# Designing a minibinder against the ATP synthase epsilon chain

The binder covers a surface of β-strands and short connecting loops, where exposed hydrophobic side chains lie among polar and charged ones. This surface belongs to the ATP synthase epsilon chain from the Terrabacteria group, and a 79-residue minibinder lays two helices across it. Every structure here, like every gain, loss or lack of change in affinity, is a computational estimate rather than a measurement.

Target sequence: MAKIHCRIITPQKLYREFDSDILTIETTEGQRGILPNHMPLVASLVIGKLSSVLDGEREEYAITGGLFYFRENKAEILVDAIESKEEIDLARAEQAKNRAEERIQHKREDIDLRRAEVALKKALNRIRVSKL

Starting binder: MSEEEEEIPEEEKELQEEWADIIRRIAKEAVAEGSENPEQALRNLRSARRQLSLLESFDEEGKEKLLEEIEEVEREVSS

The predicted pose of the binder on its target:
Amino acid sequence: MAKIHCRIITPQKLYREFDSDILTIETTEGQRGILPNHMPLVASLVIGKLSSVLDGEREEYAITGGLFYFRENKAEILVDAIESKEEIDLARAEQAKNRAEERIQHKREDIDLRRAEVALKKALNRIRVSKL
Amino acid sequence: MSEEEEEIPEEEKELQEEWADIIRRIAKEAVAEGSENPEQALRNLRSARRQLSLLESFDEEGKEKLLEEIEEVEREVSS
């Protein structure tokens, strides 16, 4: 049976390398399911979820955006930050959410507001993934 | 370890080279993609530029050269 060979890479390390029966990604064009023998694909990833299923076992990841590069059953996934569902510390994610919300309430500068909104999006994503 | 660039593990340097290499492949493939779907190609090139910026300890000359390659492809796709 054909599998997708996956490499998730951060600027500092190879985060994980594994096989998958199906990958589900969230892109700027919407959610995509990737099966073996899918045609070549480049996609821009949003702050969201990455899911992998191998032999009925599902793995969930929270990512902060990136690039998805796929060809010939190999997926190269470039992300700046990633946590698996199991790695997420819910209490810390909720604290990050609260800090971001407080920063948004103190709307003194447009640049700080945009950064706080991104931080809120990242924290909310981690919270949701931790509960899946 | 405020002088991090000189103390980066060799494995990390190799990964940053691979990261840059993937970005280069994406840029080269965007020329063909731009013929059929220029808007998607441009979105991918913008994301590639953003991902390149994450390589803080990558060779500055190499990074600038790759950025120029991306910009050339952006112009080709947009014309």

Each variant is made from the current lead, meaning the best design so far, and is compared with it. Substitutions always refer to the binder.

## The strands around target V42, S44 and Y69

What does S47T do in the binder's second helix? It is predicted to stabilize the complex. The original serine hydrogen-bonds to target S44 and touches target L67. Threonine keeps both interactions and also fits against target S44 and G66, while binder L15 picks up contact with target I9. The added methyl group probably fills space beside the strand without costing the hydroxyl its partner. This variant becomes the current lead.

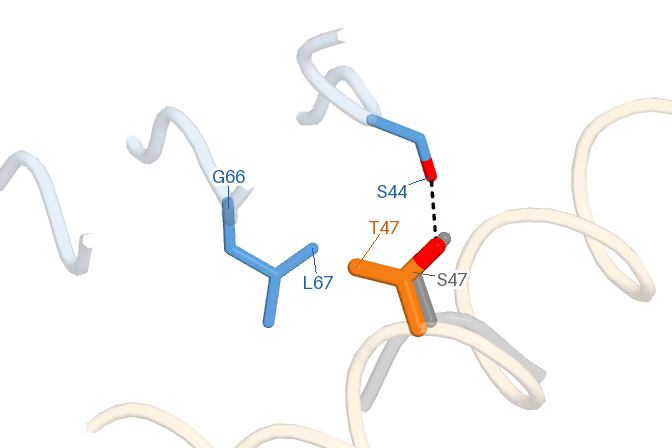
S47T beside target S44, G66 and L67, with the old side chain in gray, the new one in orange and target residues in blue. These views use one predicted model apiece and draw its polar contacts as dashes; only those that persist from model to model count as bonds in the text.

How does E29L fare in the first helix? Predicted affinity decreases. Binder E29 lies against target Y69, hydrogen-bonds to it and forms a salt bridge with target R71. Leucine contacts target P40, L41, V42 and Y69 but can make neither polar interaction, and a backbone hydrogen bond between binder R43 and target S44 also disappears. The new nonpolar contacts apparently do not repay these losses, and E29 stays.

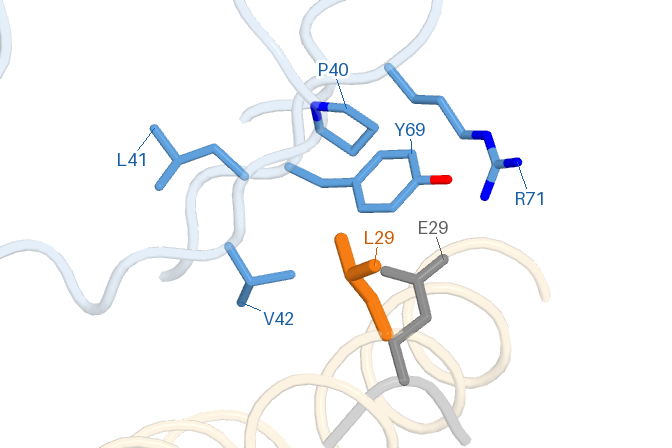
E29L with target P40, L41, V42, Y69 and R71.

What happens with R25K/I26F, a little earlier on that helix? Predicted affinity is essentially unchanged. Lysine rests on target Y69 as arginine does. Phenylalanine keeps the isoleucine's contacts with target V42 and L67, and trades target Y69 for A43 and F68. Binder E29 gains target V42, but its hydrogen bond to target Y69 goes, as do the contact of binder I22 with that ring and the backbone bond of binder R43. Gains and losses may cancel, and neither substitution is kept.

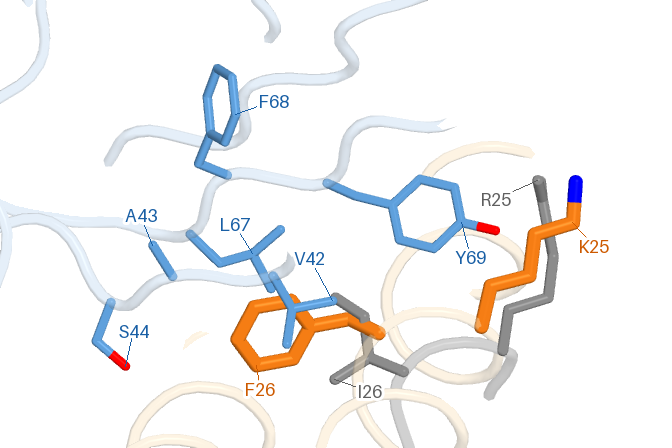
R25K/I26F with target V42, A43, S44, L67, F68 and Y69.

And E18D/I26L, also in the first helix? This pair is predicted to destabilize the complex severely. Aspartate preserves the salt bridge to target R7 and is no longer close to the like charge of target E76. Leucine still meets target V42 and L67 but misses Y69. Binder N44 gains target A43, while binder Q51 loses target L67 and binder R43 loses its backbone bond. These modest shifts do not explain so large a drop, and neither substitution can be blamed alone. The current lead stands.

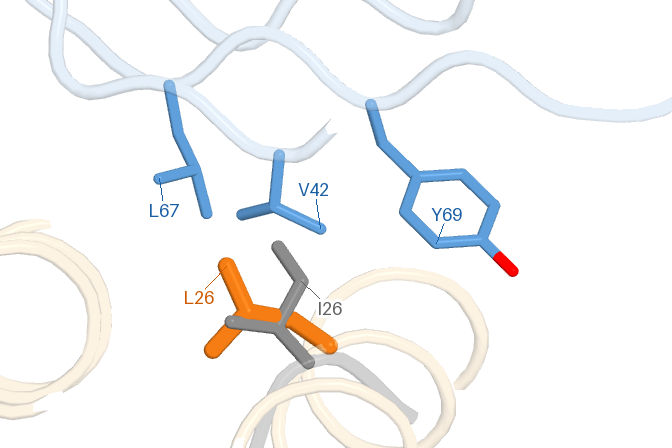
I26L with target V42, L67 and Y69.

What comes of A30M, a turn beyond binder I26? Predicted affinity increases. Alanine has no consistent contact with the target, whereas methionine reaches target V42, and the other contacts hold. A long, flexible nonpolar side chain plausibly extends the hydrophobic patch that I26 already covers. The current lead now carries A30M/S47T.

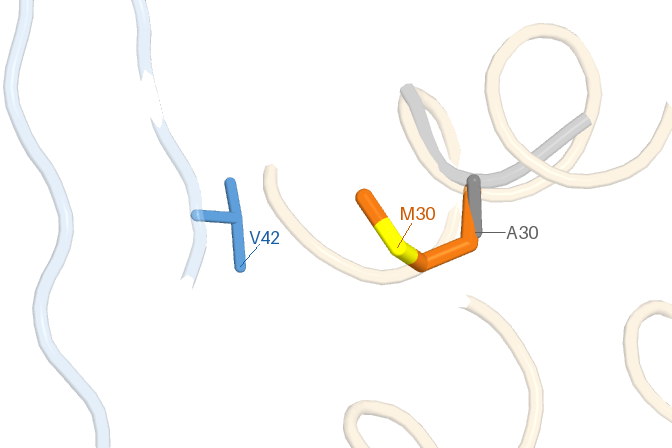
A30M with target V42.

How does E29L behave with binder M30 next door? It is again predicted to destabilize the complex. Leucine now touches only target Y69, giving up the glutamate's hydrogen bond to that residue and its salt bridge to target R71. A salt bridge appears between binder R50 and target D80, but the variant is still not kept. The same result in both backgrounds suggests that position 29 earns its place through polar interactions.

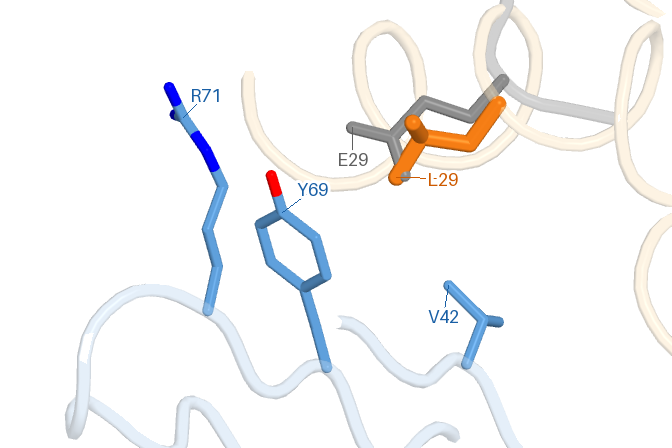
E29L with target V42, Y69 and R71.

## The target's P11 loop and the patch around L78

What is the effect of L55Y, just past the second helix? Predicted affinity decreases sharply. In the current lead, the leucine has no lasting hold on the target. Tyrosine settles against target P11, but binder W19 loses target T10 and P11, and binder Q51 loses target L67. Binder I23 gains target L78, and the R50 salt bridge appears here too. The bulky ring may compete with W19 for the same loop, so a new contact can cost more than it brings. Leucine is retained.

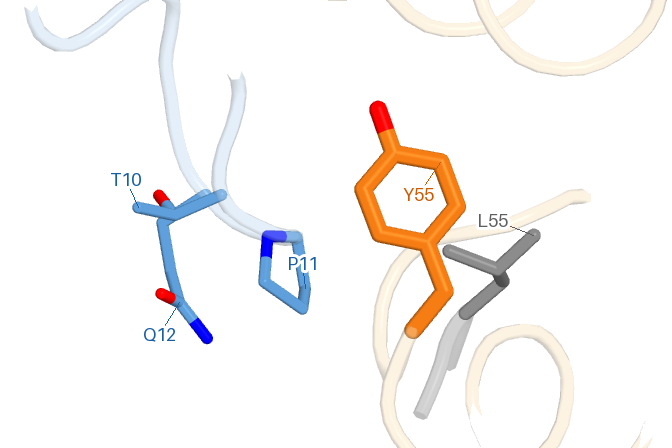
L55Y with target T10, P11 and Q12.

What about I22T, in the middle of the first helix? The predicted effect is neutral. Isoleucine spans target Y69, E76 and L78, and the smaller, more polar threonine keeps Y69 and L78. Binder I26 loses target L67, while binder R50 pairs with target D80. This partly polar site seems to tolerate a hydroxyl, but the current lead is unchanged.

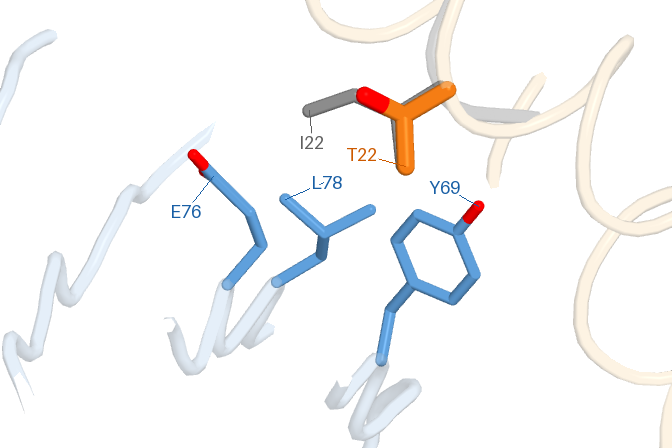
I22T with target Y69, E76 and L78.

Does I22M behave differently? It too leaves predicted affinity about where it is. Methionine covers target Y69, E76 and L78 just as isoleucine does, with the same changes at binder I26 and R50 as in the threonine variant. Position 22 thus appears to accept several shapes, and isoleucine remains.

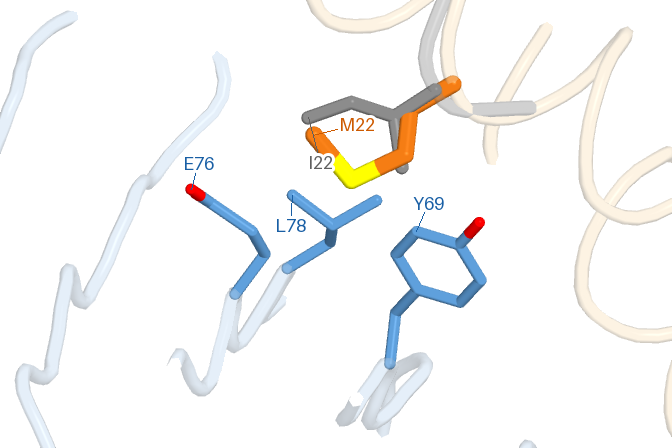
I22M with target Y69, E76 and L78.

## The face of the binder's second helix

What follows from N44S? It is predicted to destabilize the complex. Binder N44 hydrogen-bonds to the backbone of target V42 and S44 and to the S44 side chain, while nestling against target V42 and A43. An asparagine amide both donates and accepts hydrogen bonds, which suits an exposed strand edge. Serine only grazes target V42, S44 and L67, probably because it is too short, and it is not adopted.

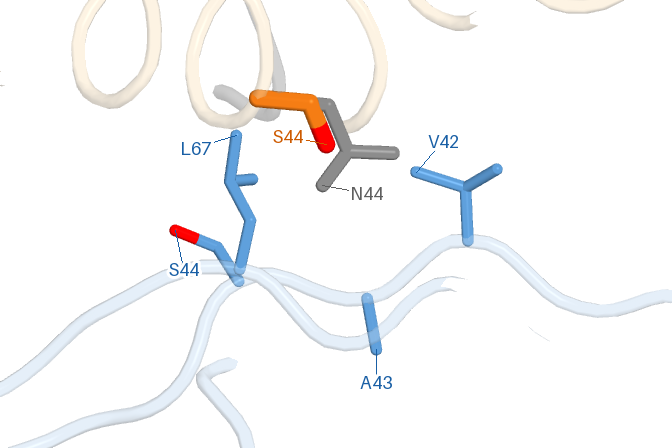
N44S with target V42, A43, S44 and L67.

How does Q51Y compare, two turns along? Predicted affinity holds roughly steady. Glutamine touches target L67 and hydrogen-bonds to the backbone of target L78. Tyrosine bonds instead to the backbone of target G65 and G66 and lies against target G66, L78 and V79, while binder I23 gains target L78. One way of engaging the backbone seems to stand in for another, and the current lead keeps glutamine.

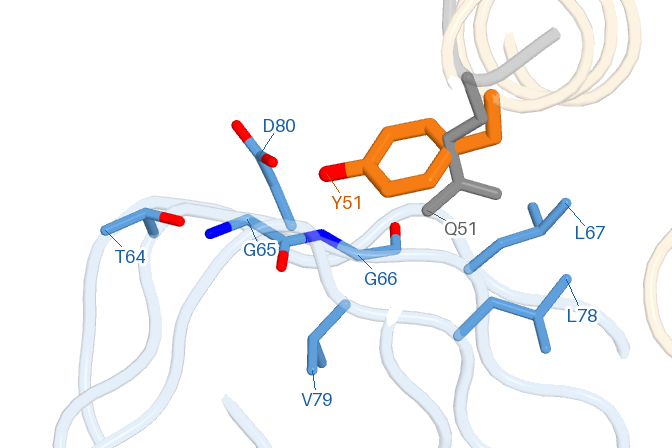
Q51Y with target T64, G65, G66, L67, L78, V79 and D80.

What does N44M bring? Predicted affinity decreases steeply. Methionine reaches target V42, A43 and S44 but makes none of the asparagine's hydrogen bonds. Binder M30 loses target V42, binder L15 shifts from target I9 to L14, and binder L55 meets target P11. Covering polar backbone groups without bonding to them is a likely cost, so reach alone seems insufficient here. N44 stays.

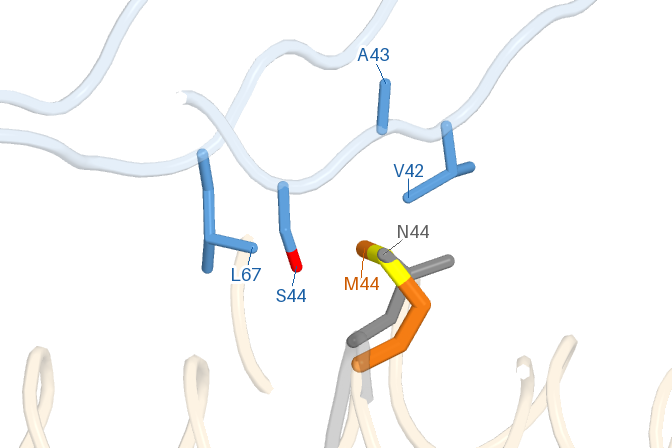
N44M with target V42, A43, S44 and L67.

Where does Q40N/N44W leave the design? It is predicted to destabilize the complex greatly. Asparagine at 40 drops the glutamine's contact with target E29. Tryptophan touches target V42, A43 and L67 without hydrogen-bonding to the strand. Binder T47 loses its bond to target S44, and binder L15 and I26 lose target I9 and L67, respectively. Farther along, binder L55, S57 and F58 find target D80, Q12 and P11, hinting that the binder shifts to accommodate the ring. The pair is discarded, with each substitution's share unresolved.

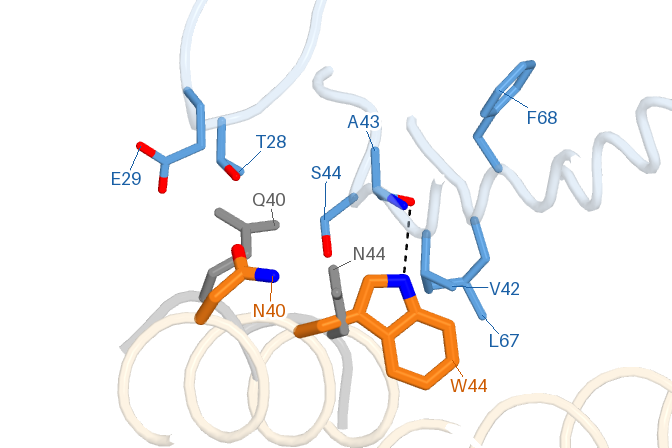
Q40N/N44W with target T28, E29, V42, A43, S44, L67 and F68.

What does L54F change at the end of this helix? Predicted affinity stays much the same. Phenylalanine sits against target P11 and D80 just as leucine does. The larger ring finds no new partner, which may be why it offers no advantage, and leucine remains.

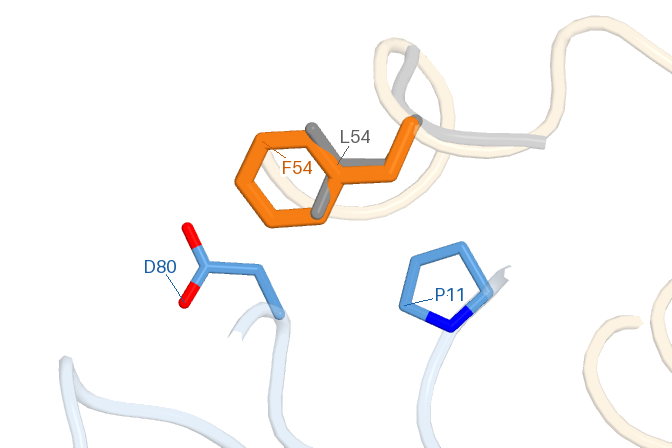
L54F with target P11 and D80.

How does N44Q/L54D turn out? There is a large decrease in predicted affinity. Glutamine keeps the hydrogen bond to the backbone of target V42 but none to target S44. Aspartate gives up target P11 and D80 and only brushes target R114. Binder T47 loses its bond to target S44 and its contact with target L67, binder L15 loses target I9, and binder L55 gains target D80. An overlong amide and an acid placed near target D80 could both contribute, but this variant cannot separate them. Neither is carried forward.

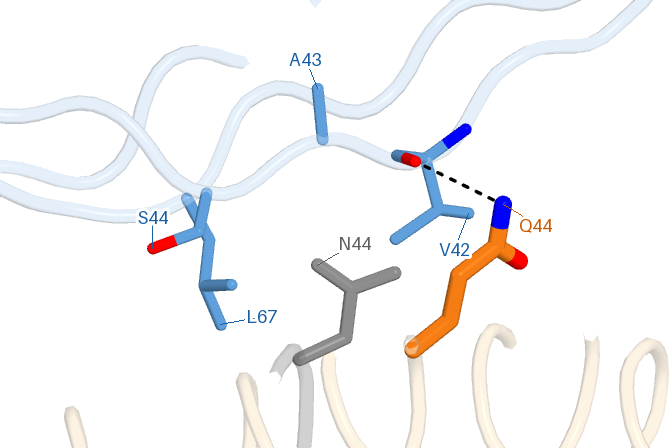
N44Q with target V42, A43, S44 and L67.

## The strand and loop from target I9 to K13

What does L15V/W19M do early in the first helix? It is predicted to stabilize the complex. Valine keeps the leucine's contact with target K13 but not I9, and methionine covers target I9, T10, P11 and L78 as tryptophan does. Binder L55 now reaches target P11, binder Q51 moves from target L67 to G66, and binder R50 pairs with target D80. That salt bridge also appears in variants with no predicted gain, so it is unlikely to be the whole explanation. Smaller side chains may let both helices settle around the loop, though the credit belongs to the pair. Both substitutions join the current lead.

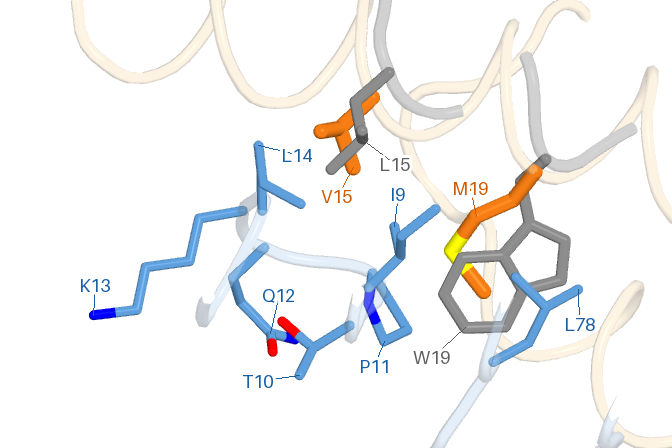
L15V/W19M with target I9, T10, P11, Q12, K13, L14 and L78.

What about the charge reversal E12K, a turn earlier? Predicted affinity is effectively unaltered. Both glutamate and lysine only skim target P11 and Q12. With no charged partner on the target, the sign of the charge probably matters little, and glutamate is kept.

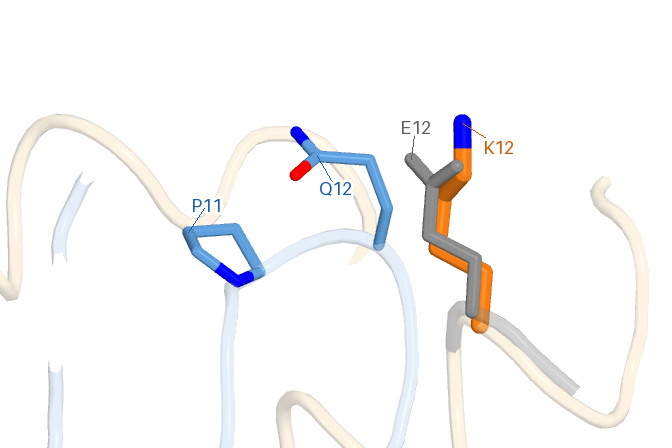
E12K with target P11 and Q12.

## What this target wants from a binder

The best design overall carries L15V/W19M/A30M/S47T. Its predicted affinity is far higher than that of the starting binder, and its interface is modelled with confidence.

Final binder: MSEEEEEIPEEEKEVQEEMADIIRRIAKEMVAEGSENPEQALRNLRTARRQLSLLESFDEEGKEKLLEEIEEVEREVSS

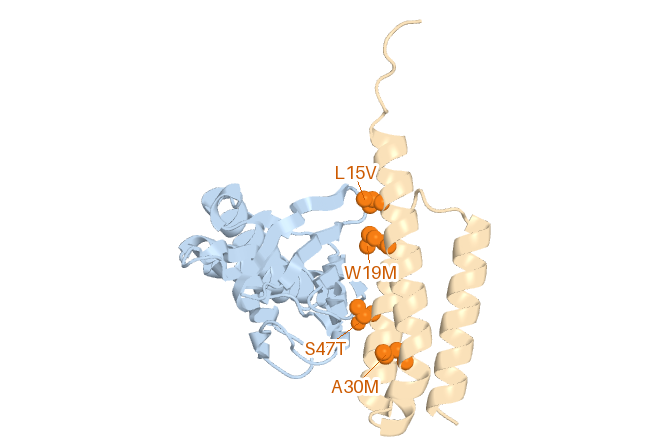
The whole final complex, with the target in pale blue, the binder in pale orange and the side chains that differ from the start as orange spheres.

The predictions favor a nonpolar stripe along the first helix. Binder V15 and M19, supported only as a pair, cover the stretch from target I9 to K13. Binder I22 and I26 lie over target L78, Y69 and L67, and binder M30 extends the stripe at target V42. On the second helix, binder L54 and the adjoining L55 rest against target P11.

They also favor precisely placed polar groups. Position 44 does best with asparagine, bonded to target V42 and S44, and position 47 with threonine, which adds packing to a hydrogen bond with target S44. Position 29 does better with glutamate, which engages target Y69 and R71, than with leucine. In the final model, binder E18, R25, R43 and R50 also form salt bridges with target R7, E76, E29 and D80, respectively, though their individual worth is not established.

Positions 12, 22, 51 and 54 tolerate the single substitutions tried, with no predicted gain. The predictions argue against shortening N44 or making it hydrophobic, replacing the acid at 29 with leucine, crowding target P11 with tyrosine at 55 alongside binder W19, and using the combinations E18D/I26L, Q40N/N44W or N44Q/L54D. On this surface, they favor added nonpolar contact that leaves the hydrogen bonds at positions 29, 44 and 47 intact.